# Mutating a nanobody against a bacterial YbjN domain-containing protein

The target was a bacterial YbjN domain-containing protein.

Target sequence: MNRCTSELLESFLADYGWAFRREGDGMWKTGFRGEEQIFPLSIIMTETWISFVVQPFVDLSIDWDSWPEISRLLLELNSRATMAKFSITPEGRIELSIEVLNAAFTYESFSLTMGLLGYYADSYYDEILSDLDLIGYRYSESLNLMT

Starting nanobody, numbered sequentially along the chain: QVQLVESGGGLVQPGGSLRLSCVASGFSGNSFRFHDFGWFRQAPGKEREGLSRIDGPGGGSTSYSDSVKGRFTISRDNAKNTVYLQMNSLKPEDTAVYYCARIKTSVRTGSDKYYWGQGTQVTVSS

Predicted structure:
Amino acid sequence: MNRCTSELLESFLADYGWAFRREGDGMWKTGFRGEEQIFPLSIIMTETWISFVVQPFVDLSIDWDSWPEISRLLLELNSRATMAKFSITPEGRIELSIEVLNAAFTYESFSLTMGLLGYYADSYYDEILSDLDLIGYRYSESLNLMT
Amino acid sequence: QVQLVESGGGLVQPGGSLRLSCVASGFSGNSFRFHDFGWFRQAPGKEREGLSRIDGPGGGSTSYSDSVKGRFTISRDNAKNTVYLQMNSLKPEDTAVYYCARIKTSVRTGSDKYYWGQGTQVTVSS
Repeated sequence: MNRCTSELLESFLADYGWAFRREGDGMWKTGFRGEEQIFPLSIIMTETWISFVVQPFVDLSIDWDSWPEISRLLLELNSRATMAKFSITPEGRIELSIEVLNAAFTYESFSLTMGLLGYYADSYYDEILSDLDLIGYRYSESLNLMT
Repeated sequence: QVQLVESGGGLVQPGGSLRLSCVASGFSGNSFRFHDFGWFRQAPGKEREGLSRIDGPGGGSTSYSDSVKGRFTISRDNAKNTVYLQMNSLKPEDTAVYYCARIKTSVRTGSDKYYWGQGTQVTVSS
């Protein structure tokens, strides 16, 4: 199976009707409008994997005290999601991602991946924000002030 | 922003048929095919009544109220981002404004939230 080329991936993005920016070798930045916000999307292509990462999923840094509560919700959501997963980065940022095999990548798998990300973004964004509100989440200002 | 636009309503004689369409736009990542939808109606002076539901992904499970079961059929065309309601054997009692809705079920509570279209009038009369 031939490896997906940058030109092929870019042709898929163009056929899907999305503007994008190439960020050096194997990385593209794009995004999509959800119901309540714009979701930034990074596409990272290696020889083995093509990773689709909504980063950040929520434009907030999650305080350490809130990790146990939000992690419980994210694990519940992950148990319901097909192919997709939520994660929290070491910096406290929630991400939503799908990885696909490069060698098996087609326009059909591209379209499915984009649709699943959009679906889970629209389906779960409010759930995550509502949970943060209920547990009295505190926004960490120290990360925003370090520079 | 998600928008739902109904069409296909009108005047029809008893025993006739109509097909309603609900064209959806604004779903993130072209995700229409994974969302749940329903048809509802509201007659003058009455409360809005649920008629039928079609679950995601790609023509999932369907359900019907007793008042329309066997006469109405919900379907969808994911390529056109469209939900349909085929209405057969229409009666004067079916006269109402018909609404399409996106249905979002809360993970935490199991409660449904509805996002409504503008409605289309159906009148069944001689």

Every structure described here, and every gain, loss or lack of change, was computed rather than measured.

## CDR1 and CDR3 along the target helices

The first mutant combined S28Q and V107H, and predicted affinity fell sharply. In the starting binder, S28 of CDR1 had hydrogen-bonded to target D122 and the backbone of target R33, while V107 of CDR3 nestled among target E76, L77, R80, Y124 and E127. The mutant could not be placed reliably. Either larger side chain may have overfilled its site, and the starting design remained the running best.

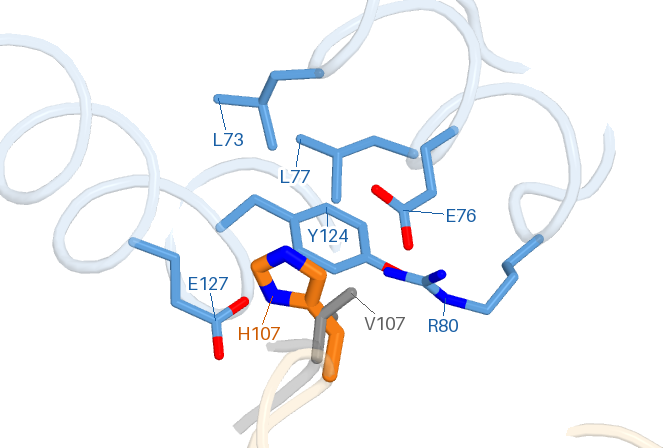
V107H among target E76, L77, R80 and Y124, with the old side chain gray, the new one orange and target residues blue. The close-ups each come from a single predicted structure, whose polar contacts are dashed; the text counts only contacts that most of the models share.

G29F with R108L left predicted binding about the same and was not kept. Binder F29 lay against target Y16, W18, F32, M114 and G118, in place of the glycine's backbone hydrogen bonds to Y16 and G115. Binder L108 met target L73, whereas the arginine had only grazed E127. The added packing may have been offset by losses at binder S28 and R33.

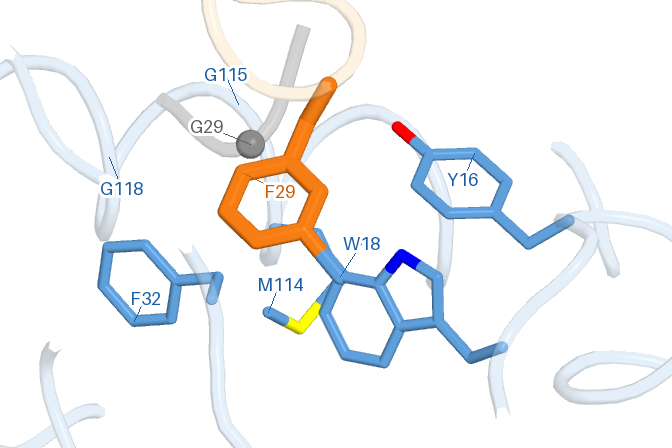
G29F beside target Y16, W18, F32 and M114.

S31Y, S106E and R108K together were strongly disfavored by the calculation, which found no dependable binding mode. Binder S31 had fitted against target G115 and Y119, probably with little room for a ring. Binder S106 had hydrogen-bonded to target E127, which a glutamate would be expected to repel.

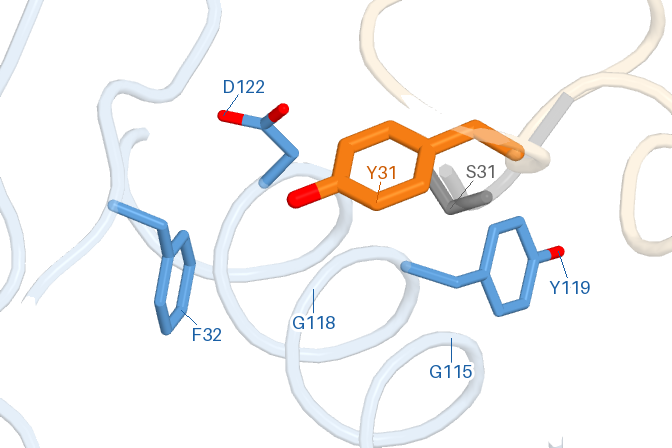
S31Y with target G115, G118, Y119 and D122.

With S106R and G110R, predicted affinity rose, and this mutant became the running best. Binder R106 rested against target E127 instead of making the serine's hydrogen bond, and position 110 had no lasting contact before or after. The unchanged binder R108 gained salt bridges to target E69 and E76 and a backbone hydrogen bond to E127. Extra positive charge plausibly suited this acidic surface, though neither mutation was tested alone.

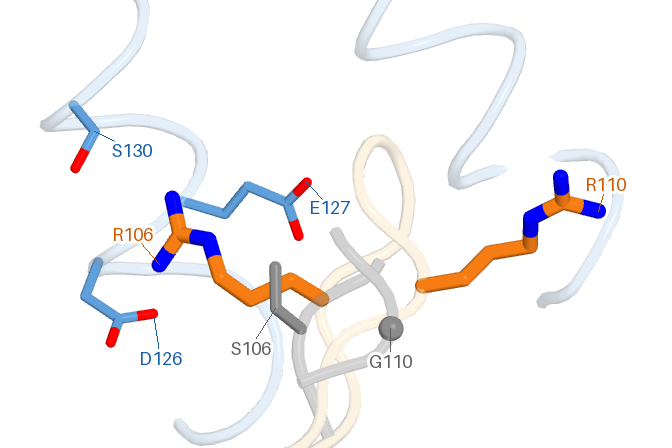
S106R and G110R with target D126, E127 and S130.

Pairing S31M with R108Y was predicted to impair binding severely. Tyrosine removed the charge through which binder R108 now engaged target E69, E76 and D131, and methionine added bulk where the serine had met target G115 and Y119. No trustworthy complex emerged to show which mattered more.

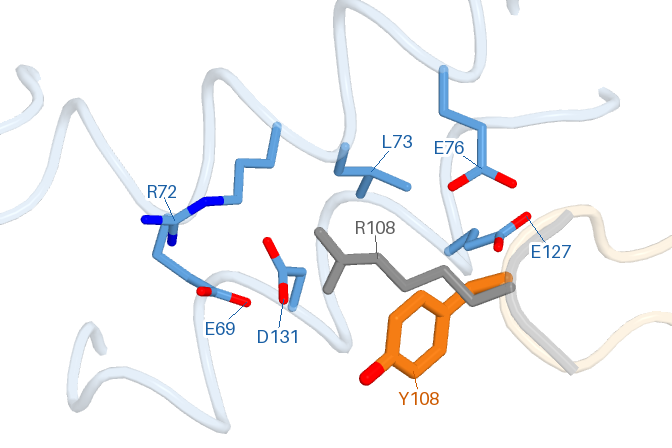
R108Y among target E69, R72, L73, E76 and D131.

## Around target Y119 and the adjoining sites

F34L with R108M brought a large drop in predicted affinity. Binder F34 had covered target L112, G115, L116 and Y119, and leucine no longer reached L112. Binder M108 preserved the packing on target L73 and the backbone hydrogen bond to E127, but lost the salt bridges. Both side chains still met the target, suggesting that reduced coverage, lost charge or both accounted for the drop.

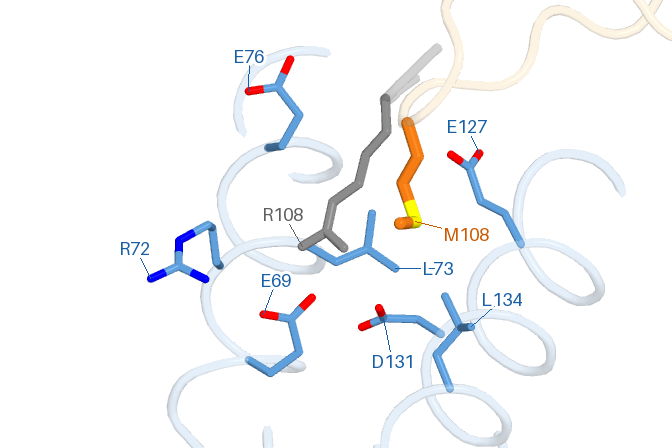
R108M with target E69, L73, E76, E127 and D131.

The mutant carrying N30G and F34I was heavily disfavored by the calculation. Glycine removed the side chain that had leaned on target Y16, and isoleucine put a β-branched group where a flat ring had lain along the target helix bearing G115 and Y119. Its placement was too uncertain for new contacts to be read.

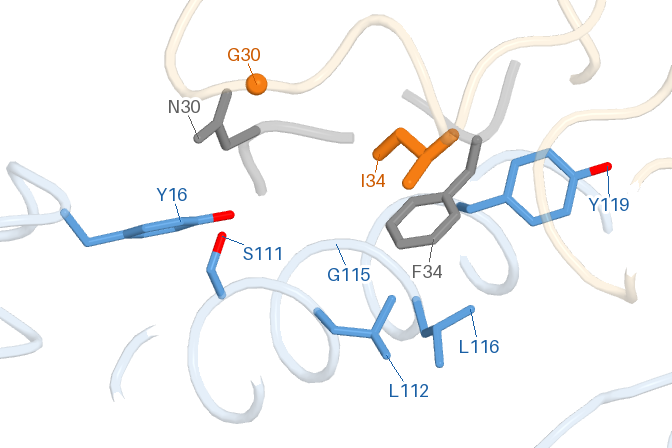
F34I and N30G with target Y16, L112, G115, L116 and Y119.

Predicted affinity fell steeply for S31Q, F34Y and V107E, again without a credible complex. Binder S31 and F34 had shared the surface around target G115 and Y119, where a longer side chain or an added hydroxyl might not fit. At binder position 107, a carboxylate replaced a nonpolar group close to target E76 and E127, a likely source of repulsion.

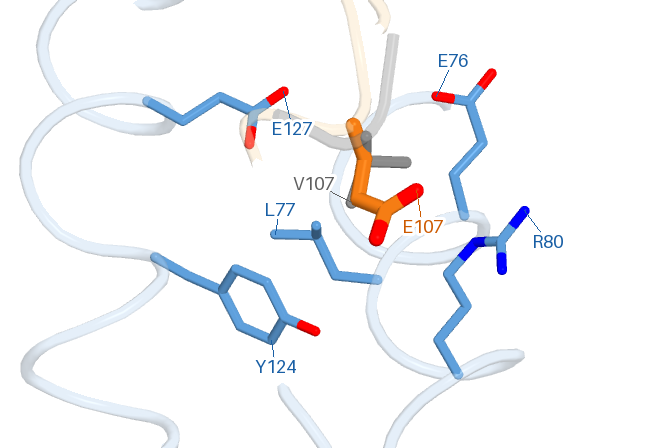
V107E among target E76, L77, R80, Y124 and E127.

S31R, R102Y and Y115F were together predicted to weaken binding greatly. Binder R102 had formed a salt bridge with target E35 that tyrosine could not reproduce, while binder Y115 had only brushed target D126. Crowding by the long arginine at binder position 31 was another possible cause, but the mutant's orientation was unresolved.

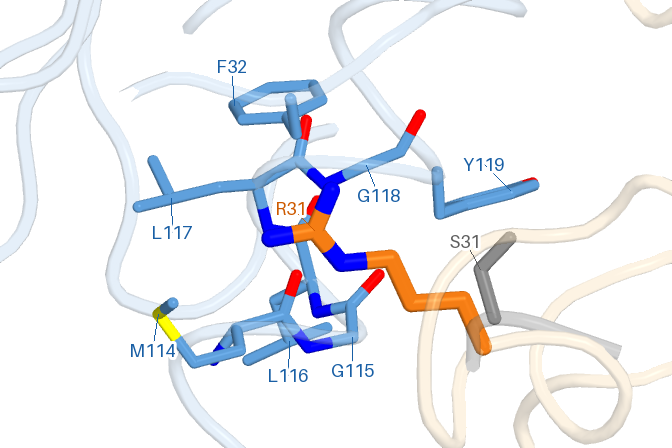
S31R laid onto the earlier design's pose, with target F32, G115, G118 and Y119.

The calculation strongly disfavored F34V with H35W and gave no convincing arrangement of the two proteins. Both original binder rings had touched target Y119. Valine may have left the helix surface uncovered, and tryptophan may have been too large for the histidine's place.

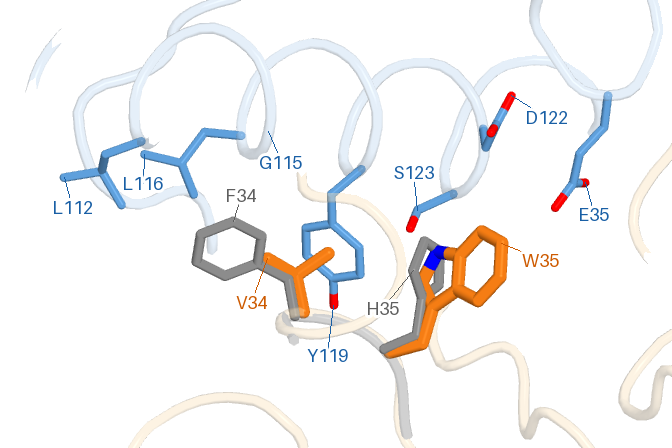
F34V and H35W laid onto the earlier design's pose, with target L112, L116, Y119 and S123.

## CDR2 and the middle of CDR3

N30G, P57L and T105P were predicted to improve binding, and all three entered the running best. In CDR2, binder L57 reached target Y119 and Y120, where proline had made no persistent contact. Binder G30 gave up most of the contact with target Y16, and P105 came lightly against target R80, Y124 and E127.

Elsewhere, binder R33 took over from F34 against target L112, binder V107 gained target L73, and the binder R106 backbone bonded to target R80, although binder S28 and G29 lost some contact. Leucine against aromatic rings was an attractive explanation, but proline may also have helped shape CDR3. The tolerance of N30G here pointed to F34I as the likelier problem in their earlier pairing.

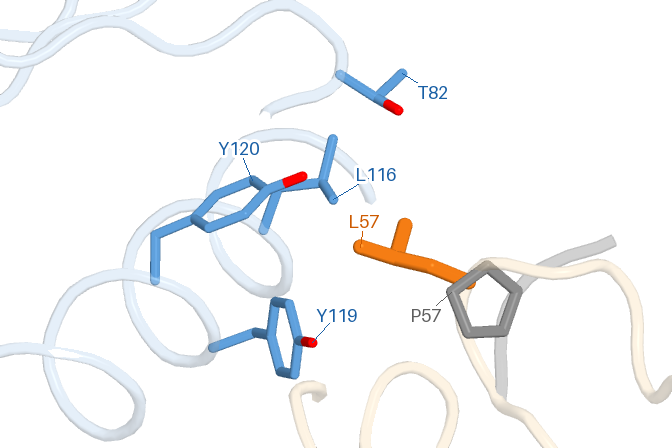
P57L with target T82, L116, Y119 and Y120.

V107Y with R110H lowered predicted affinity. Binder V107 had sat among target L73, E76, L77 and R80, but the tyrosine found no stable contact, and position 110 remained free. The binder shifted: its R106 gained a salt bridge to target E76, while its K104 lost hold of target D122 and S123. The ring was probably too large for the valine's site.

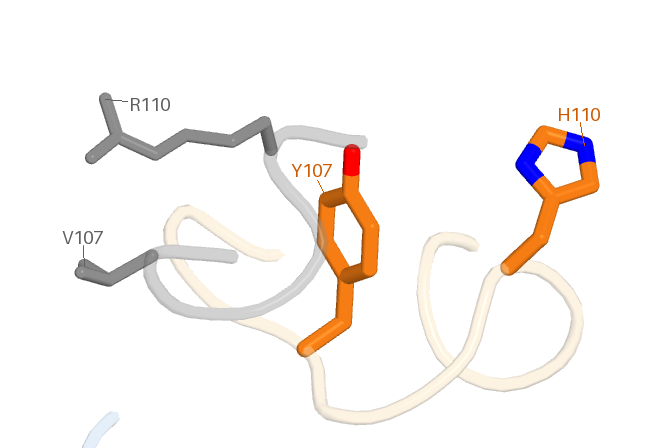
V107Y and R110H, with the old binder laid onto the new pose and no target residue near enough to draw.

## The CDR1 flanks and the acidic surface

G29D with R102L was essentially neutral in the calculation, so the running best stood. Binder D29 kept the backbone hydrogen bond to target Y16 and added a bond to W18. Binder L102 lost the salt bridge to target E35, but binder K104 switched to E35 from target D126. These exchanges may have roughly cancelled.

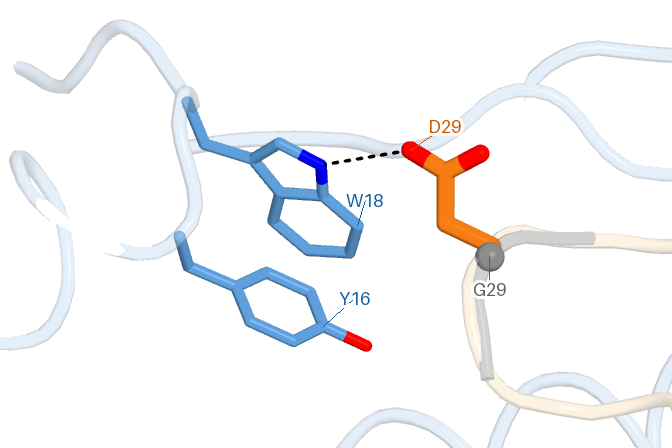
G29D beside target Y16 and W18.

For G26Y, R33F and H35N, predicted affinity dropped a long way. Binder Y26 lost the glycine's glancing contact with target E35, and binder F33 lost the arginine's packing on target L112. Binder N35 still met target Y119. Although binder F34 recovered target L112, binder L57 left target Y120. These modest changes did not fully explain so large a fall.

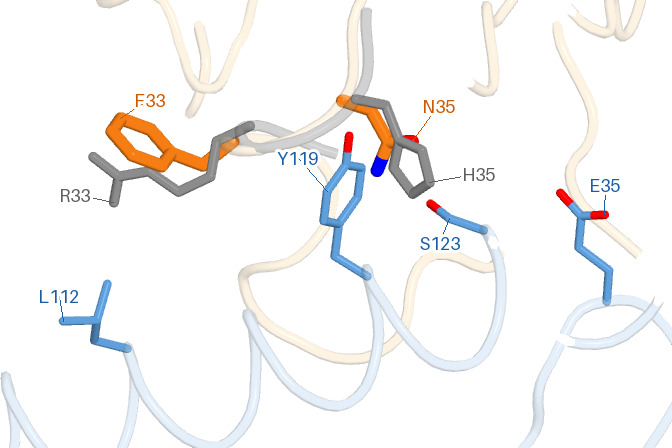
H35N and R33F with target E35, L112, Y119 and S123.

R106K, R108H and R110W were disfavored by the calculation. Binder R106 had by now formed salt bridges with target D126 and E127 and a hydrogen bond to the S123 backbone; lysine retained only the backbone bond to target R80. Binder H108 lost the salt bridge to target D131. New packing of binder W110 on target R80 apparently did not compensate.

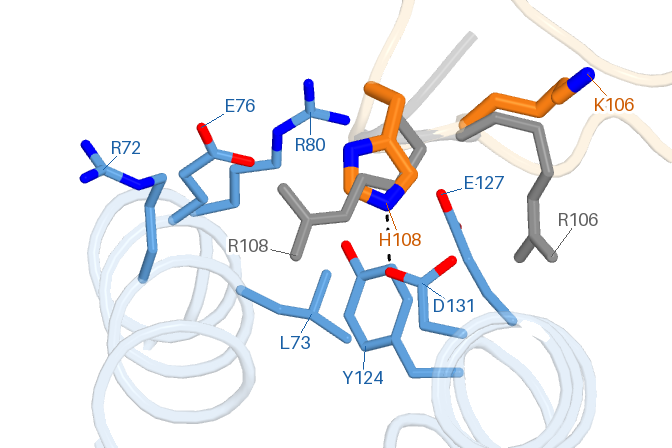
R108H and R106K with target L73, E76, R80, E127 and D131.

Combining R106G and R108L was predicted to impair binding substantially. Binder G106 scarcely reached target E127. Binder L108 kept its packing on target L73 and its backbone bond to E127, but neither position retained a salt bridge, and binder V107 lost target L73. R108L had been part of a neutral mutant before that arginine had acidic partners, so its cost may have depended on context, or come second to that of R106G.

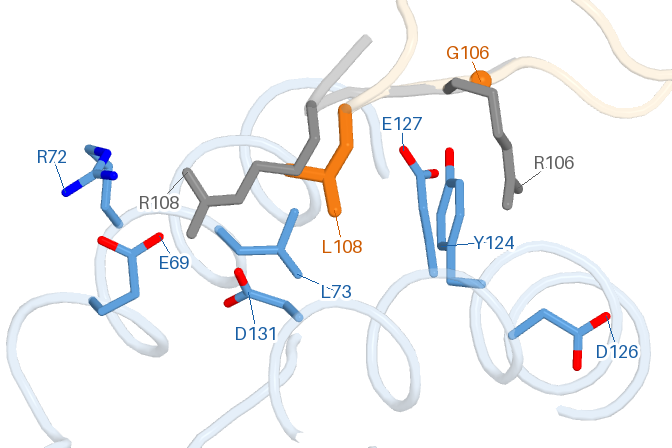
R108L and R106G with target L73, D126, E127 and D131.

F34H, R102K and K104Y produced a steep decline in predicted affinity. Binder H34 touched target G115, L116 and Y119 as phenylalanine had, but with a more polar ring. Binder K102 did not hold target E35. Binder Y104 hydrogen-bonded to that glutamate and stayed against target S123, but lost the lysine's links to D122 and D126. Weaker hydrophobic contact and lost salt bridges could both have contributed.

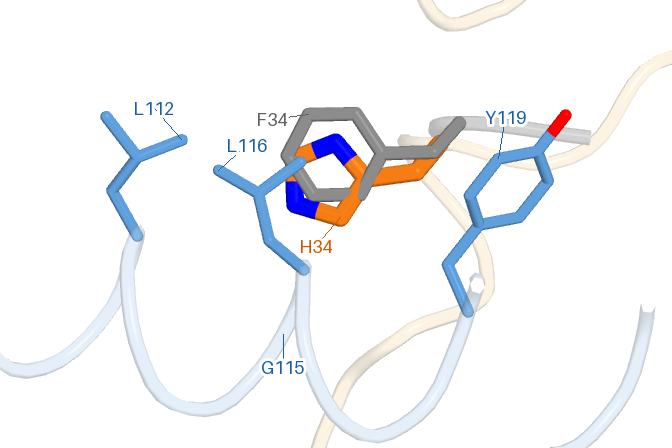
F34H against target L112, G115, L116 and Y119.

G29V with S111G was favored by the calculation, and both mutations were kept. Binder V29 preserved the backbone hydrogen bond to target Y16 and added packing against that residue, a combination neither phenylalanine nor aspartate had achieved. Binder position 111 stayed out of steady contact, but nearby R108 regained its salt bridge to target E76. The benefit could have come from valine's packing, from glycine letting CDR3 settle, or from both.

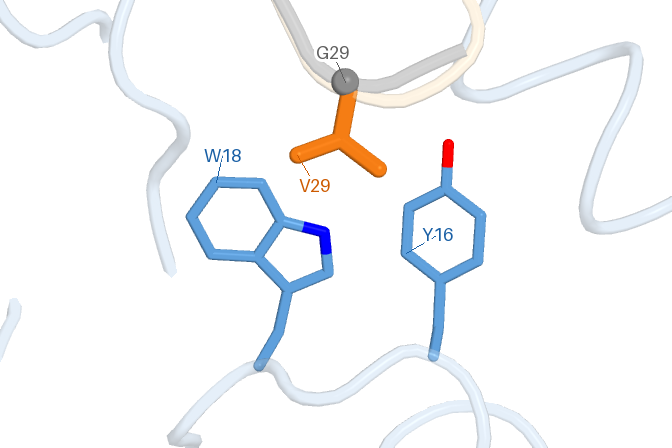
G29V beside target Y16 and W18.

## The whole interface

The best design overall carried G29V, N30G, P57L, T105P, S106R, G110R and S111G. It was predicted to bind far better than the start, and its interface was modelled with confidence.

Final sequence: QVQLVESGGGLVQPGGSLRLSCVASGFSVGSFRFHDFGWFRQAPGKEREGLSRIDGLGGGSTSYSDSVKGRFTISRDNAKNTVYLQMNSLKPEDTAVYYCARIKPRVRTRGDKYYWGQGTQVTVSS

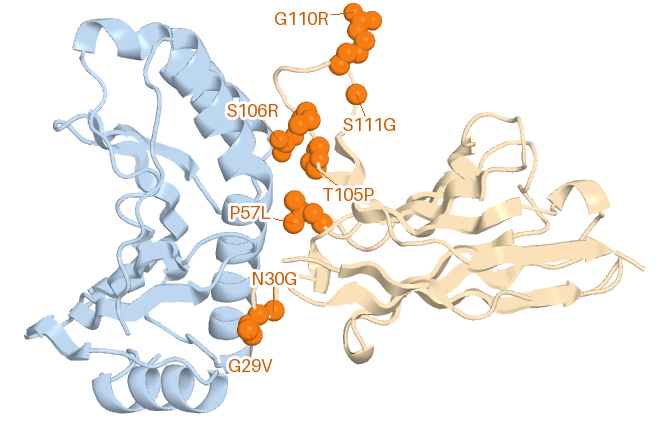
The final complex, with the target pale blue, the binder pale orange and side chains that differ from the start as orange spheres.

The predictions favored a close fit of CDR1 to the target helix around G115 and Y119. That meant a small hydrogen-bonding serine at binder position 28, serine at 31, phenylalanine at 34 and histidine at 35, with binder R33 against target L112. Every mutant that enlarged S31 or replaced F34 fared much worse, though each also carried other mutations. Binder position 29 was more permissive, with valine against target Y16 in the favored combination. Leucine at binder position 57 accompanied a gain, but its packing was not among the final design's main contacts.

In CDR3, the predictions favored a compact hydrophobic residue surrounded by positive charge. Binder V107 occupied the site by target L73 and L77. Beside it, binder R106 paired with target D126 and E127, and binder R108 with target E69, E76 and D131. Binder K104 and K113 engaged target D126, and binder R102 engaged target E35, although its loss was tolerated in a mutant where K104 took over.

The changes to avoid, on these predictions, were extra bulk at binder positions 31 and 107, replacement of F34, acidic side chains facing target E127, and loss of the arginines at 106 and 108 once their salt bridges had formed.